# Fitting a minibinder to a hydrophobic sheet on ParA

This site on ParA, a plasmid partitioning protein from Pseudomonas, consists largely of valine, leucine and phenylalanine side chains on strands and adjoining loops. They offer no hydrogen bonds to orient a partner, so a binder has to recognize them by shape. All structures and binding effects described here were computed, not measured.

ParA sequence: MDTFLLSGGNVLVRLEPSAGTIFNRNIFAVSMAGEVLWQIDESSHGTQADKPFMSLYRDENDQVVVGCWNGVTYAVDVENGKIRVIQFDR

Starting 94-residue minibinder: SSELTITVRAESKQIALLVLKAIVAVANYVGDKNRARGAQIALDFLKSVDLKKGEKAYKKEKYIDDDGDDVEVEVFIERKKNGNYDITIIIRKN

The predicted pose of the binder on its target:
């Protein structure tokens, strides 16, 4: 199921990967004019090939957060789609 | 067969339209034609309706995609009593 989050006049979109595909960079920012501004960085953690982002939400500190299938949680820089680790889950 | 569900929850028609436009843009960007077309059907449908609070609208559309498979798109739009829009899009292939 796709998920969506409004951020600073942009729409952040997480696409659910199609069955049978590997699509790890599955989060995008879209401007109000409909232009794709950035595509999220791929997670560099774990050995799995199939590790898309499975969640997209705001945390209690109003950070934009993504959970990866590899169990790592990242904060997203909404200006450029770069990620940084904020939590390791197993 | 496959099934894709898209859910949009928005506090206004304008925000719901914005989110649907974004889905179409991203689906086109990645080349997911059925996702793009299903979201476009929902966008056009939402533009065409004038729902009062508590009202619902439904549309079903079928087409044959580039793979030659039958695709069915169902769009459910509800305007809640609080004014919020809930939109569900179900895209089924084969």
């Amino acid at each position: 199921m796709d998920t969506f989050l409004l951020s600073g006049g942009n729409v952040l979109v997480r696409l659910e990967p199609s069955a049978g595909t590997i699509f790890n960079r599955n989060i995008f920012a879209v401007s109000m004019a409909g232009e794709v501004l950035w595509q999220i960085d791929e997670s560099s953690h774990g050995t799995q090939a199939d590790k898309p982002f499975m969640s997209l939400y705001r945390d209690e500190n109003d950070q934009v957060v993504v959970g990866c299938w590899n169990g790592v949680t990242y904060a997203v820089d909404v200006e450029n789609g770069k990620i940084r680790v904020i939590q390791f889950d197993r | 067969s496959s099934e894709l569900t898209i859910t949009v929850r928005a506090e206004s028609k304008q925000i719901a339209l914005l989110v649907l436009k974004a889905i179409v843009a991203v689906a086109n960007y990645v080349g997911d034609k059925n996702r793009a077309r299903g979201a476009q059907i929902a966008l056009d449908f939402l533009k065409s309706v004038d729902l009062k609070k508590g009202e619902k609208a439904y549309k079903k559309e079928k087409y044959i995609d580039d793979d030659g498979d039958d695709v069915e798109v169902e769009v459910f739009i509800e305007r809640k009593k609080n004014g919020n829009y809930d939109i569900t899009i179900i895209i089924r292939k084969n």

The binder laid helix 1 across this surface, with strand 1 near ParA's N-terminus. Each variant was made from the best design so far, called the reference. Target residues carry the label ParA; all others belong to the binder.

## 1. A25F and R35Y

Ala25 in helix 1 grazed ParA Val30, Gly34 and Val36. Arg35 in helix 2 formed a salt bridge with ParA Asp2, lay against ParA Leu15 and hydrogen-bonded to the ParA Glu16 backbone. Together, the changes were predicted to strongly disfavor binding. No reliable pose emerged; crowding at 25 or lost polar contacts at 35 could be responsible.

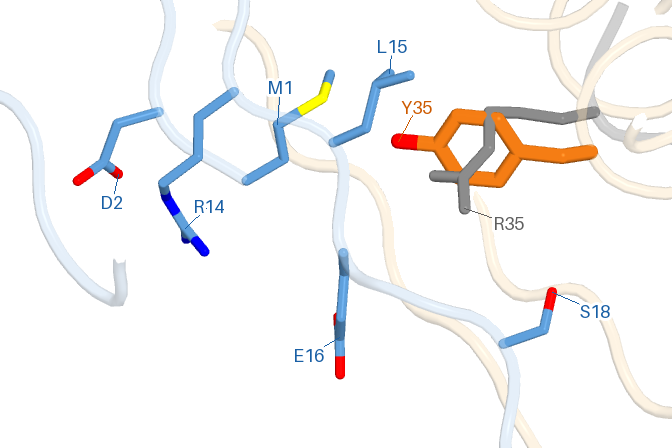
R35Y near ParA Asp2, Leu15 and Glu16, with the old side chain gray, the new orange and target residues blue. Here and below, any dashes link polar atoms that lie close in one sampled model; a bond that most other predictions lack is treated as absent in the text.

## 2. T7P and I23T

Thr7 in strand 1 touched ParA Met1, while Ile23 in helix 1 had no consistent partner. The variant was modelled as a much stronger binder and became the reference. Pro7 still touched ParA Met1, and Thr23 met ParA Phe4. Thr5 and Ile6 settled against ParA Met1 and Asp2 respectively, with a backbone hydrogen bond from Thr5 to ParA Asp2, suggesting better seating along this edge.

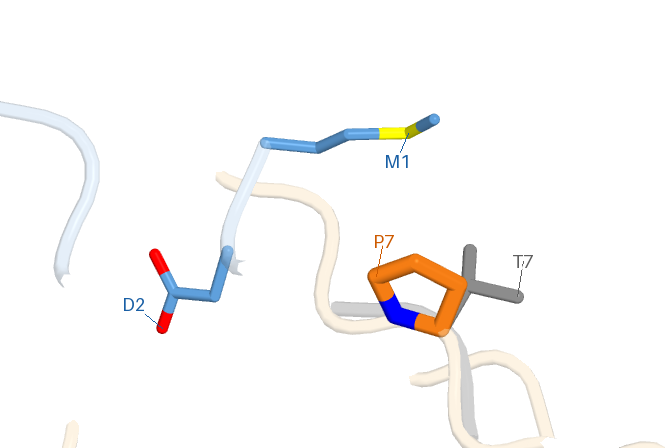
T7P beside ParA Met1 and Asp2.

## 3. V26I

Val26 in helix 1 rested on ParA Val13, Leu15 and Phe28. The change likely made the binder much looser. Ile26 also reached ParA Val30, but Thr5 and Ile6 lost their new contacts, perhaps because the extra carbon propped the helix up.

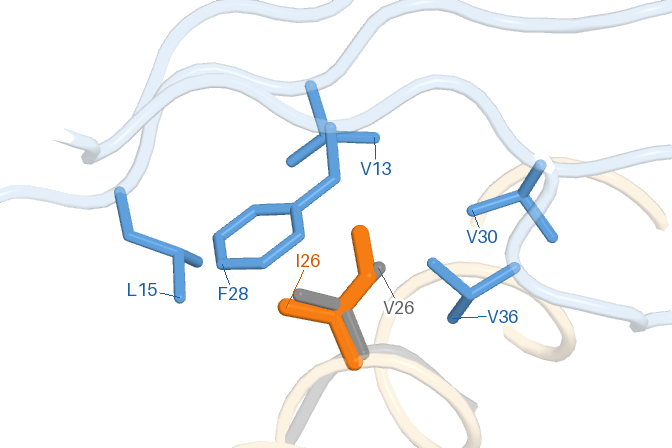
V26I among ParA Val13, Leu15, Phe28 and Val30.

## 4. A22F

Ala22 in helix 1 sat against ParA Val11 and Val30. With phenylalanine, predicted affinity sank far below the reference. The binder could not be placed reliably, probably because the ring had no room.

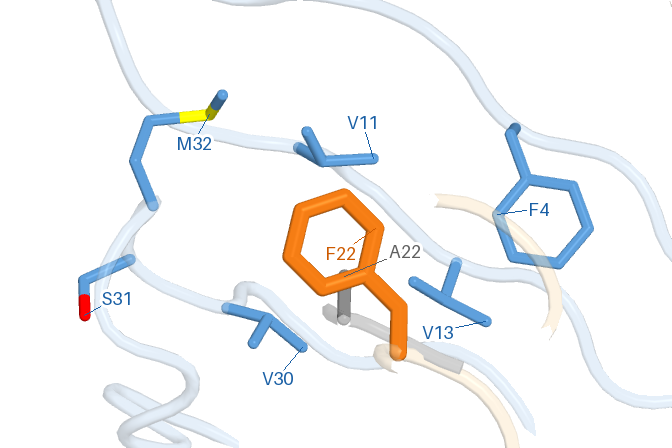
A22F near ParA Val11, Val13 and Val30.

## 5. L4K and I15F

Leu4 in strand 1 brushed ParA Asp2, and Ile15 in helix 1 brushed ParA Leu6. With both changes, binding was expected to go down. Phe15 pressed against ParA Leu6, while Lys4 only skimmed ParA Ser18. These contacts do not explain the loss.

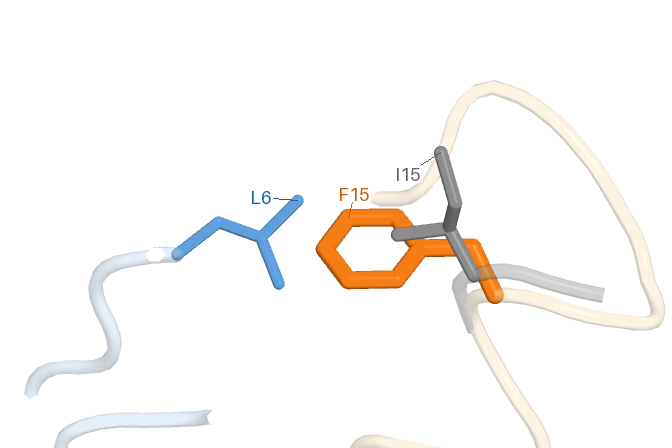
I15F beside ParA Leu6.

## 6. V26F

This change put a ring where Val26 met ParA Val13, Leu15 and Phe28. It was predicted to disfavor binding heavily. No convincing complex formed, which, alongside the isoleucine result, suggested little spare space here.

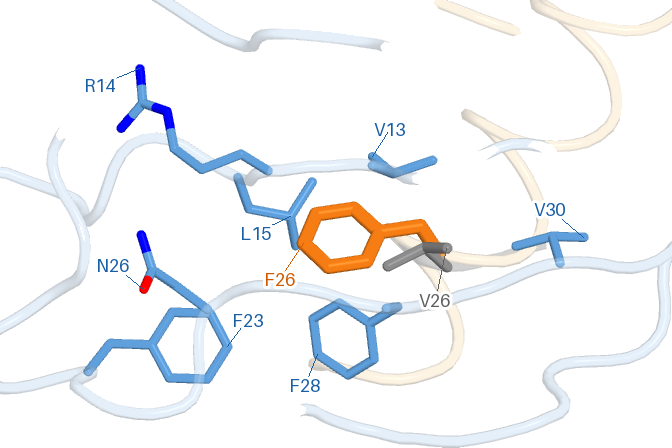
V26F laid onto the reference pose, near ParA Val13, Leu15 and Phe28.

## 7. I15L and A22L

Ile15 lightly touched ParA Leu6, and Ala22 lay on ParA Val11 and Val30. The variant was computed to be a much weaker binder. Leu15 found no lasting partner. Leu22 kept alanine's neighbors, but the binder shifted and lost contacts through Thr5 and Ile6. Bulk at 22 was a plausible cause, though not isolated.

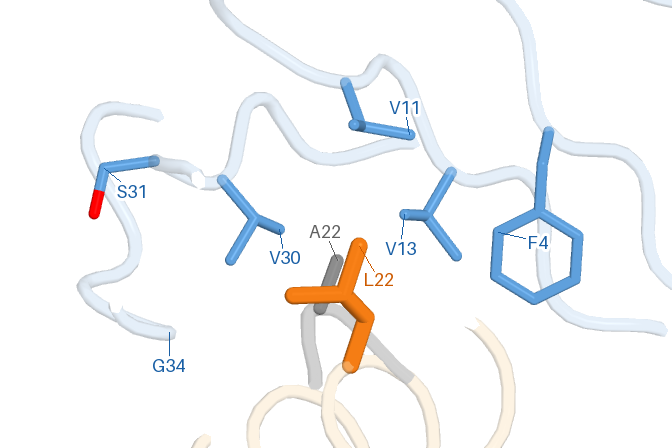
A22L against ParA Val11 and Val30.

## 8. L4Y

Leu4 made only glancing contact with ParA Asp2. Tyrosine was predicted to make the binder far looser. Tyr4 had no stable partner, and Thr5 and Ile6 let go of ParA Met1 and Asp2. Position 4 may influence how the strand sits.

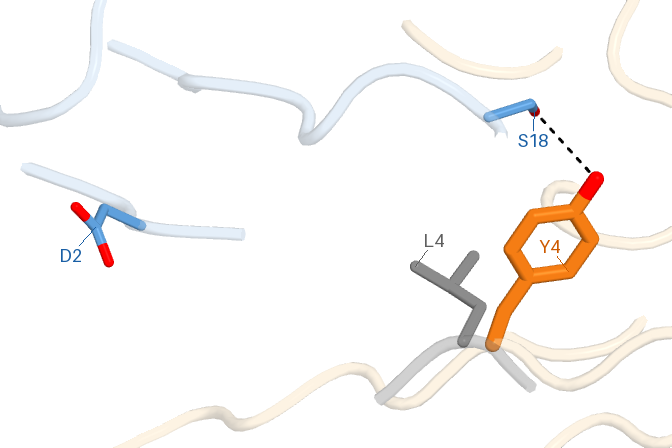
L4Y near ParA Asp2 and Ser18.

## 9. Y29E

Tyr29 in helix 1 covered ParA Phe28 and Val36. With glutamate, computed affinity fell far below the reference. Glu29 kept only ParA Val36, and contacts through Thr5, Ile6 and Thr23 were lost. A charged carboxylate was probably poor cover for this nonpolar patch.

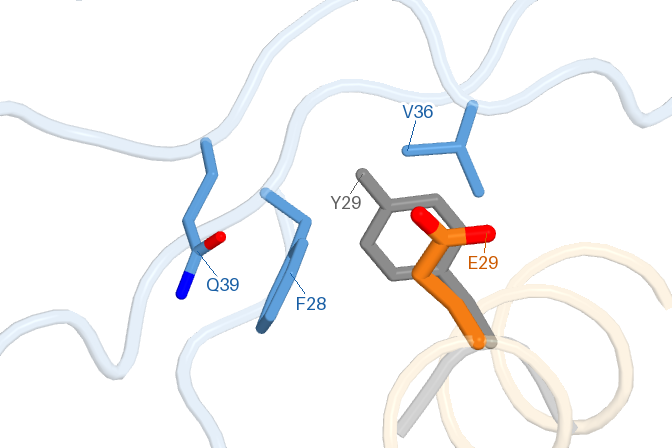
Y29E near ParA Phe28, Val36 and Gln39.

## 10. A22E

Ala22 pointed its methyl group at ParA Val11 and Val30. With glutamate, binding was expected to drop sharply. There was no dependable pose, and burying a charge presumably compounded the problem of size.

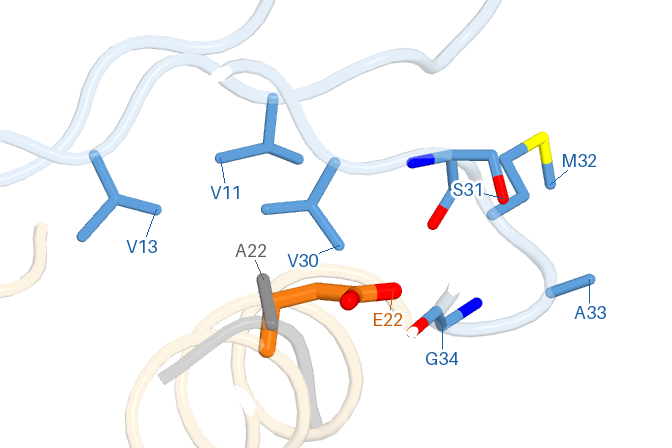
A22E near ParA Val11, Val30 and Met32.

## 11. T23I

Thr23, which touched ParA Phe4, reverted to isoleucine while Pro7 stayed. The reversal was predicted to strongly disfavor binding. Ile23 also touched ParA Phe4, so the contacts leave the reason unclear. Threonine evidently mattered in this background, perhaps through its smaller size or greater polarity.

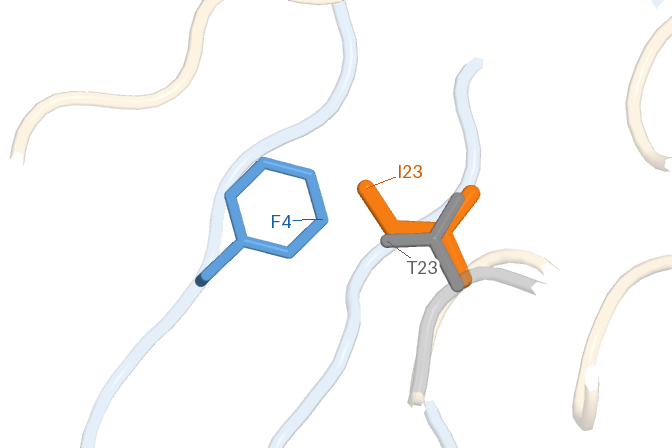
T23I beside ParA Phe4.

## 12. T5W

Thr5 lay against ParA Met1 and shared a backbone hydrogen bond with ParA Asp2. The variant was modelled as about equally effective and was not kept. Trp5 preserved both interactions, although Thr23 left ParA Phe4. A backbone bond may depend little on the side chain.

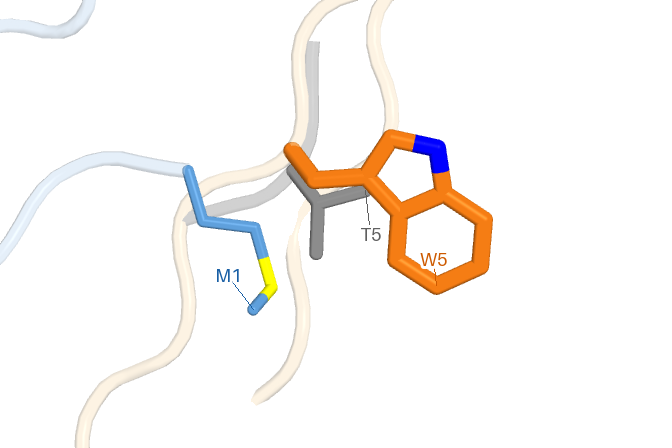
T5W beside ParA Met1.

## 13. L18V and Y29E

Leu18 in helix 1 contacted ParA Val11 and Met32, and Tyr29 covered ParA Phe28 and Val36. The pair was predicted to loosen binding. Val18 retained only ParA Met32 and Glu29 only ParA Val36, suggesting poorer hydrophobic coverage. Why the penalty was milder than for Y29E alone was unclear.

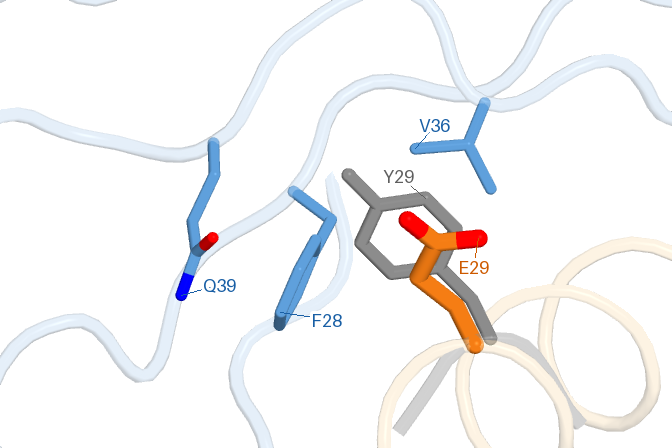
Y29E in the double variant, near ParA Phe28, Val36 and Gln39.

## 14. I6K and L18W

Ile6 in strand 1 touched ParA Asp2 and Phe4, while Leu18 touched ParA Val11 and Met32. Predicted affinity dropped far below the reference. Trp18 spread onto ParA Leu6, Gly9, Asn10 and Ser31, hydrogen-bonding to that serine's backbone. However, Lys6 and Thr23 lost ParA Phe4, and Thr5 disengaged. Either change could have unseated this edge.

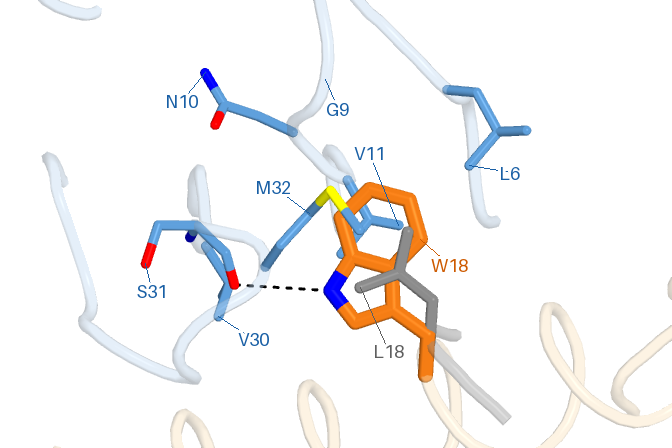
L18W among ParA Leu6, Val11, Ser31 and Met32.

## 15. V30T

The binder's Val30, in helix 1, nestled against ParA Leu15 and Phe28. With threonine, binding was expected to fall steeply. Thr30 kept only ParA Phe28, and contacts around ParA's N-terminus rearranged. The side chains are similar in shape, so the likely cost was a hydroxyl in nonpolar surroundings.

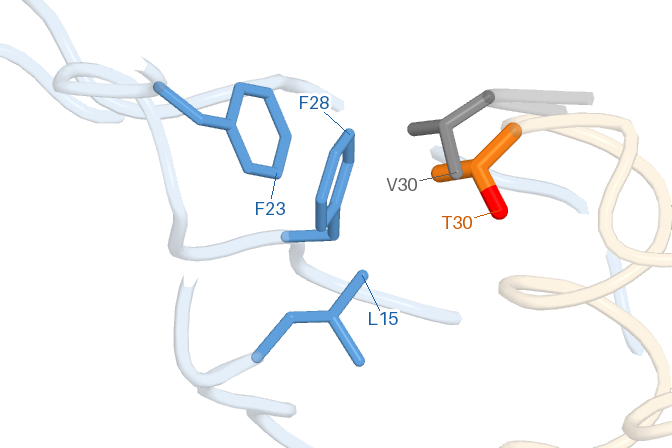
V30T near ParA Leu15, Phe23 and Phe28.

## 16. V26A

This change trimmed Val26 where it met ParA Val13, Leu15 and Phe28. It was predicted to strongly favor binding, and the variant became the reference. Ala26 gave up ParA Val13, but Ile15 reached ParA Phe4, Tyr29 reached ParA Gln39, and Lys21 hydrogen-bonded to the ParA Met32 backbone. The helix probably settled more snugly. Thr5 and Ile6 released ParA Met1 and Asp2, so those contacts appeared dispensable.

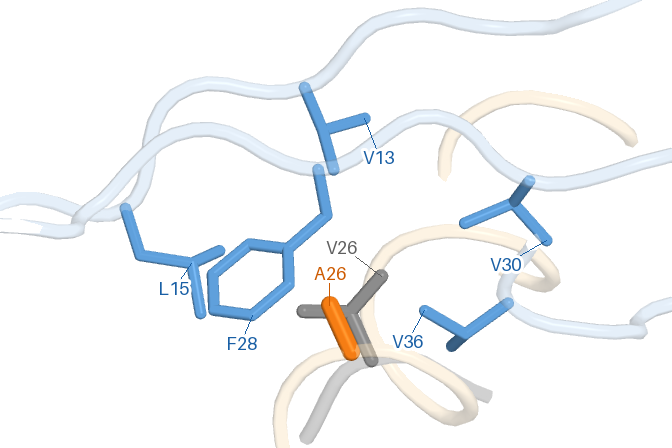
V26A among ParA Val13, Leu15 and Phe28.

## 17. V19F

Val19 in helix 1 leaned on ParA Phe4. With phenylalanine, predicted affinity stayed about level, and the reference was retained. Phe19 added ParA Thr3, Leu5 and Val11, while Ile15 lost ParA Phe4 and Leu6, so gains and losses may have cancelled.

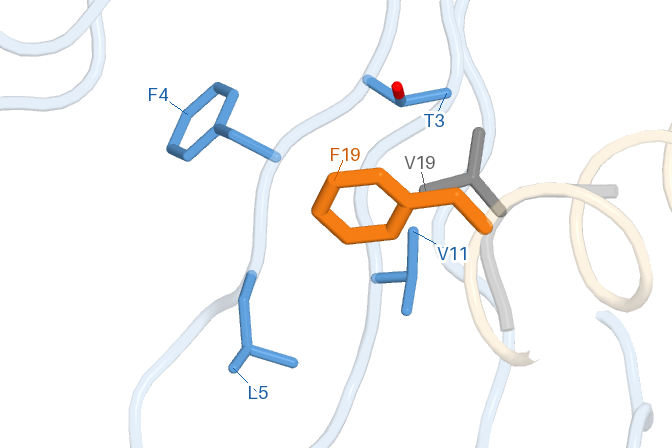
V19F among ParA Thr3, Phe4, Leu5 and Val11.

## 18. A22L and A26V

Ala22 faced ParA Val11 and Val30, and Ala26 faced ParA Leu15 and Phe28. Enlarging both gave a far weaker predicted binder. No trustworthy pose remained, consistent with crowding beneath the helix.

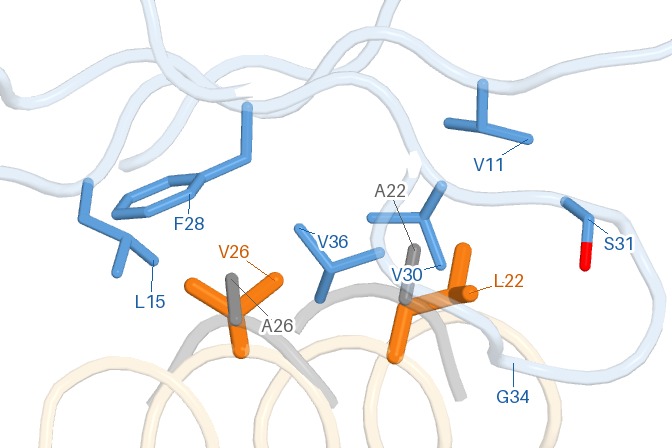
A22L and A26V near ParA Val11, Leu15, Phe28 and Val30.

## 19. Y29M

Tyr29 now contacted ParA Phe28, Val36 and Gln39. Methionine was predicted to make the binder looser. Met29 held the hydrophobic partners but lost ParA Gln39, suggesting that a flexible chain only partly replaced the broad ring.

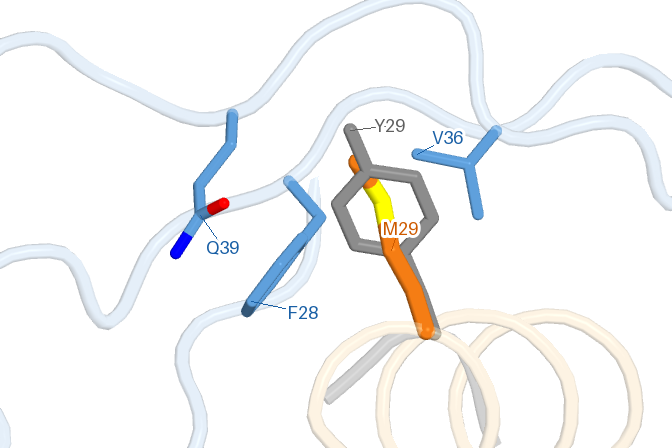
Y29M near ParA Phe28, Val36 and Gln39.

## The best design and what ParA wants

Variant 16, carrying T7P, I23T and V26A, was best overall and was predicted to bind far better than the start.

Final sequence: SSELTIPVRAESKQIALLVLKATVAAANYVGDKNRARGAQIALDFLKSVDLKKGEKAYKKEKYIDDDGDDVEVEVFIERKKNGNYDITIIIRKN

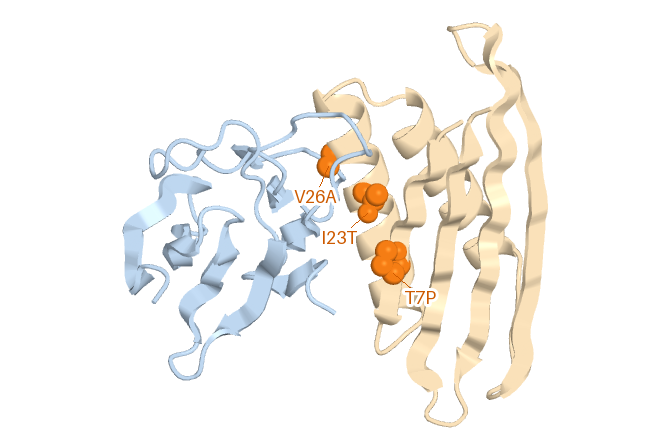
The final complex, with ParA pale blue, the binder pale orange and side chains differing from the start as orange spheres.

The predictions favor a helix lying close against the sheet, with alanine at 22 over ParA Val11 and Val30 and alanine at 26 over ParA Leu15 and Phe28. Around these, they favor threonine at 23 near ParA Phe4, tyrosine's ring at 29 across ParA Phe28 and Val36, and nonpolar valine at 30 against ParA Phe23 and Phe28.

Hydrophobic Ile15, Leu18 and Val19 covered ParA Phe4, Leu6 and Met32, while Lys21 and Arg35 supplied hydrogen bonds to ParA's backbone, though no variant established their individual necessity. Large aromatics were tolerated at 5 and 19 without predicted benefit.

The predictions argue against bulk at 22 or 26, negative charge at 22 or 29, a hydroxyl at 30 and tyrosine at 4. On this surface, added contacts at one position seemed to matter less than how well the whole helix sat.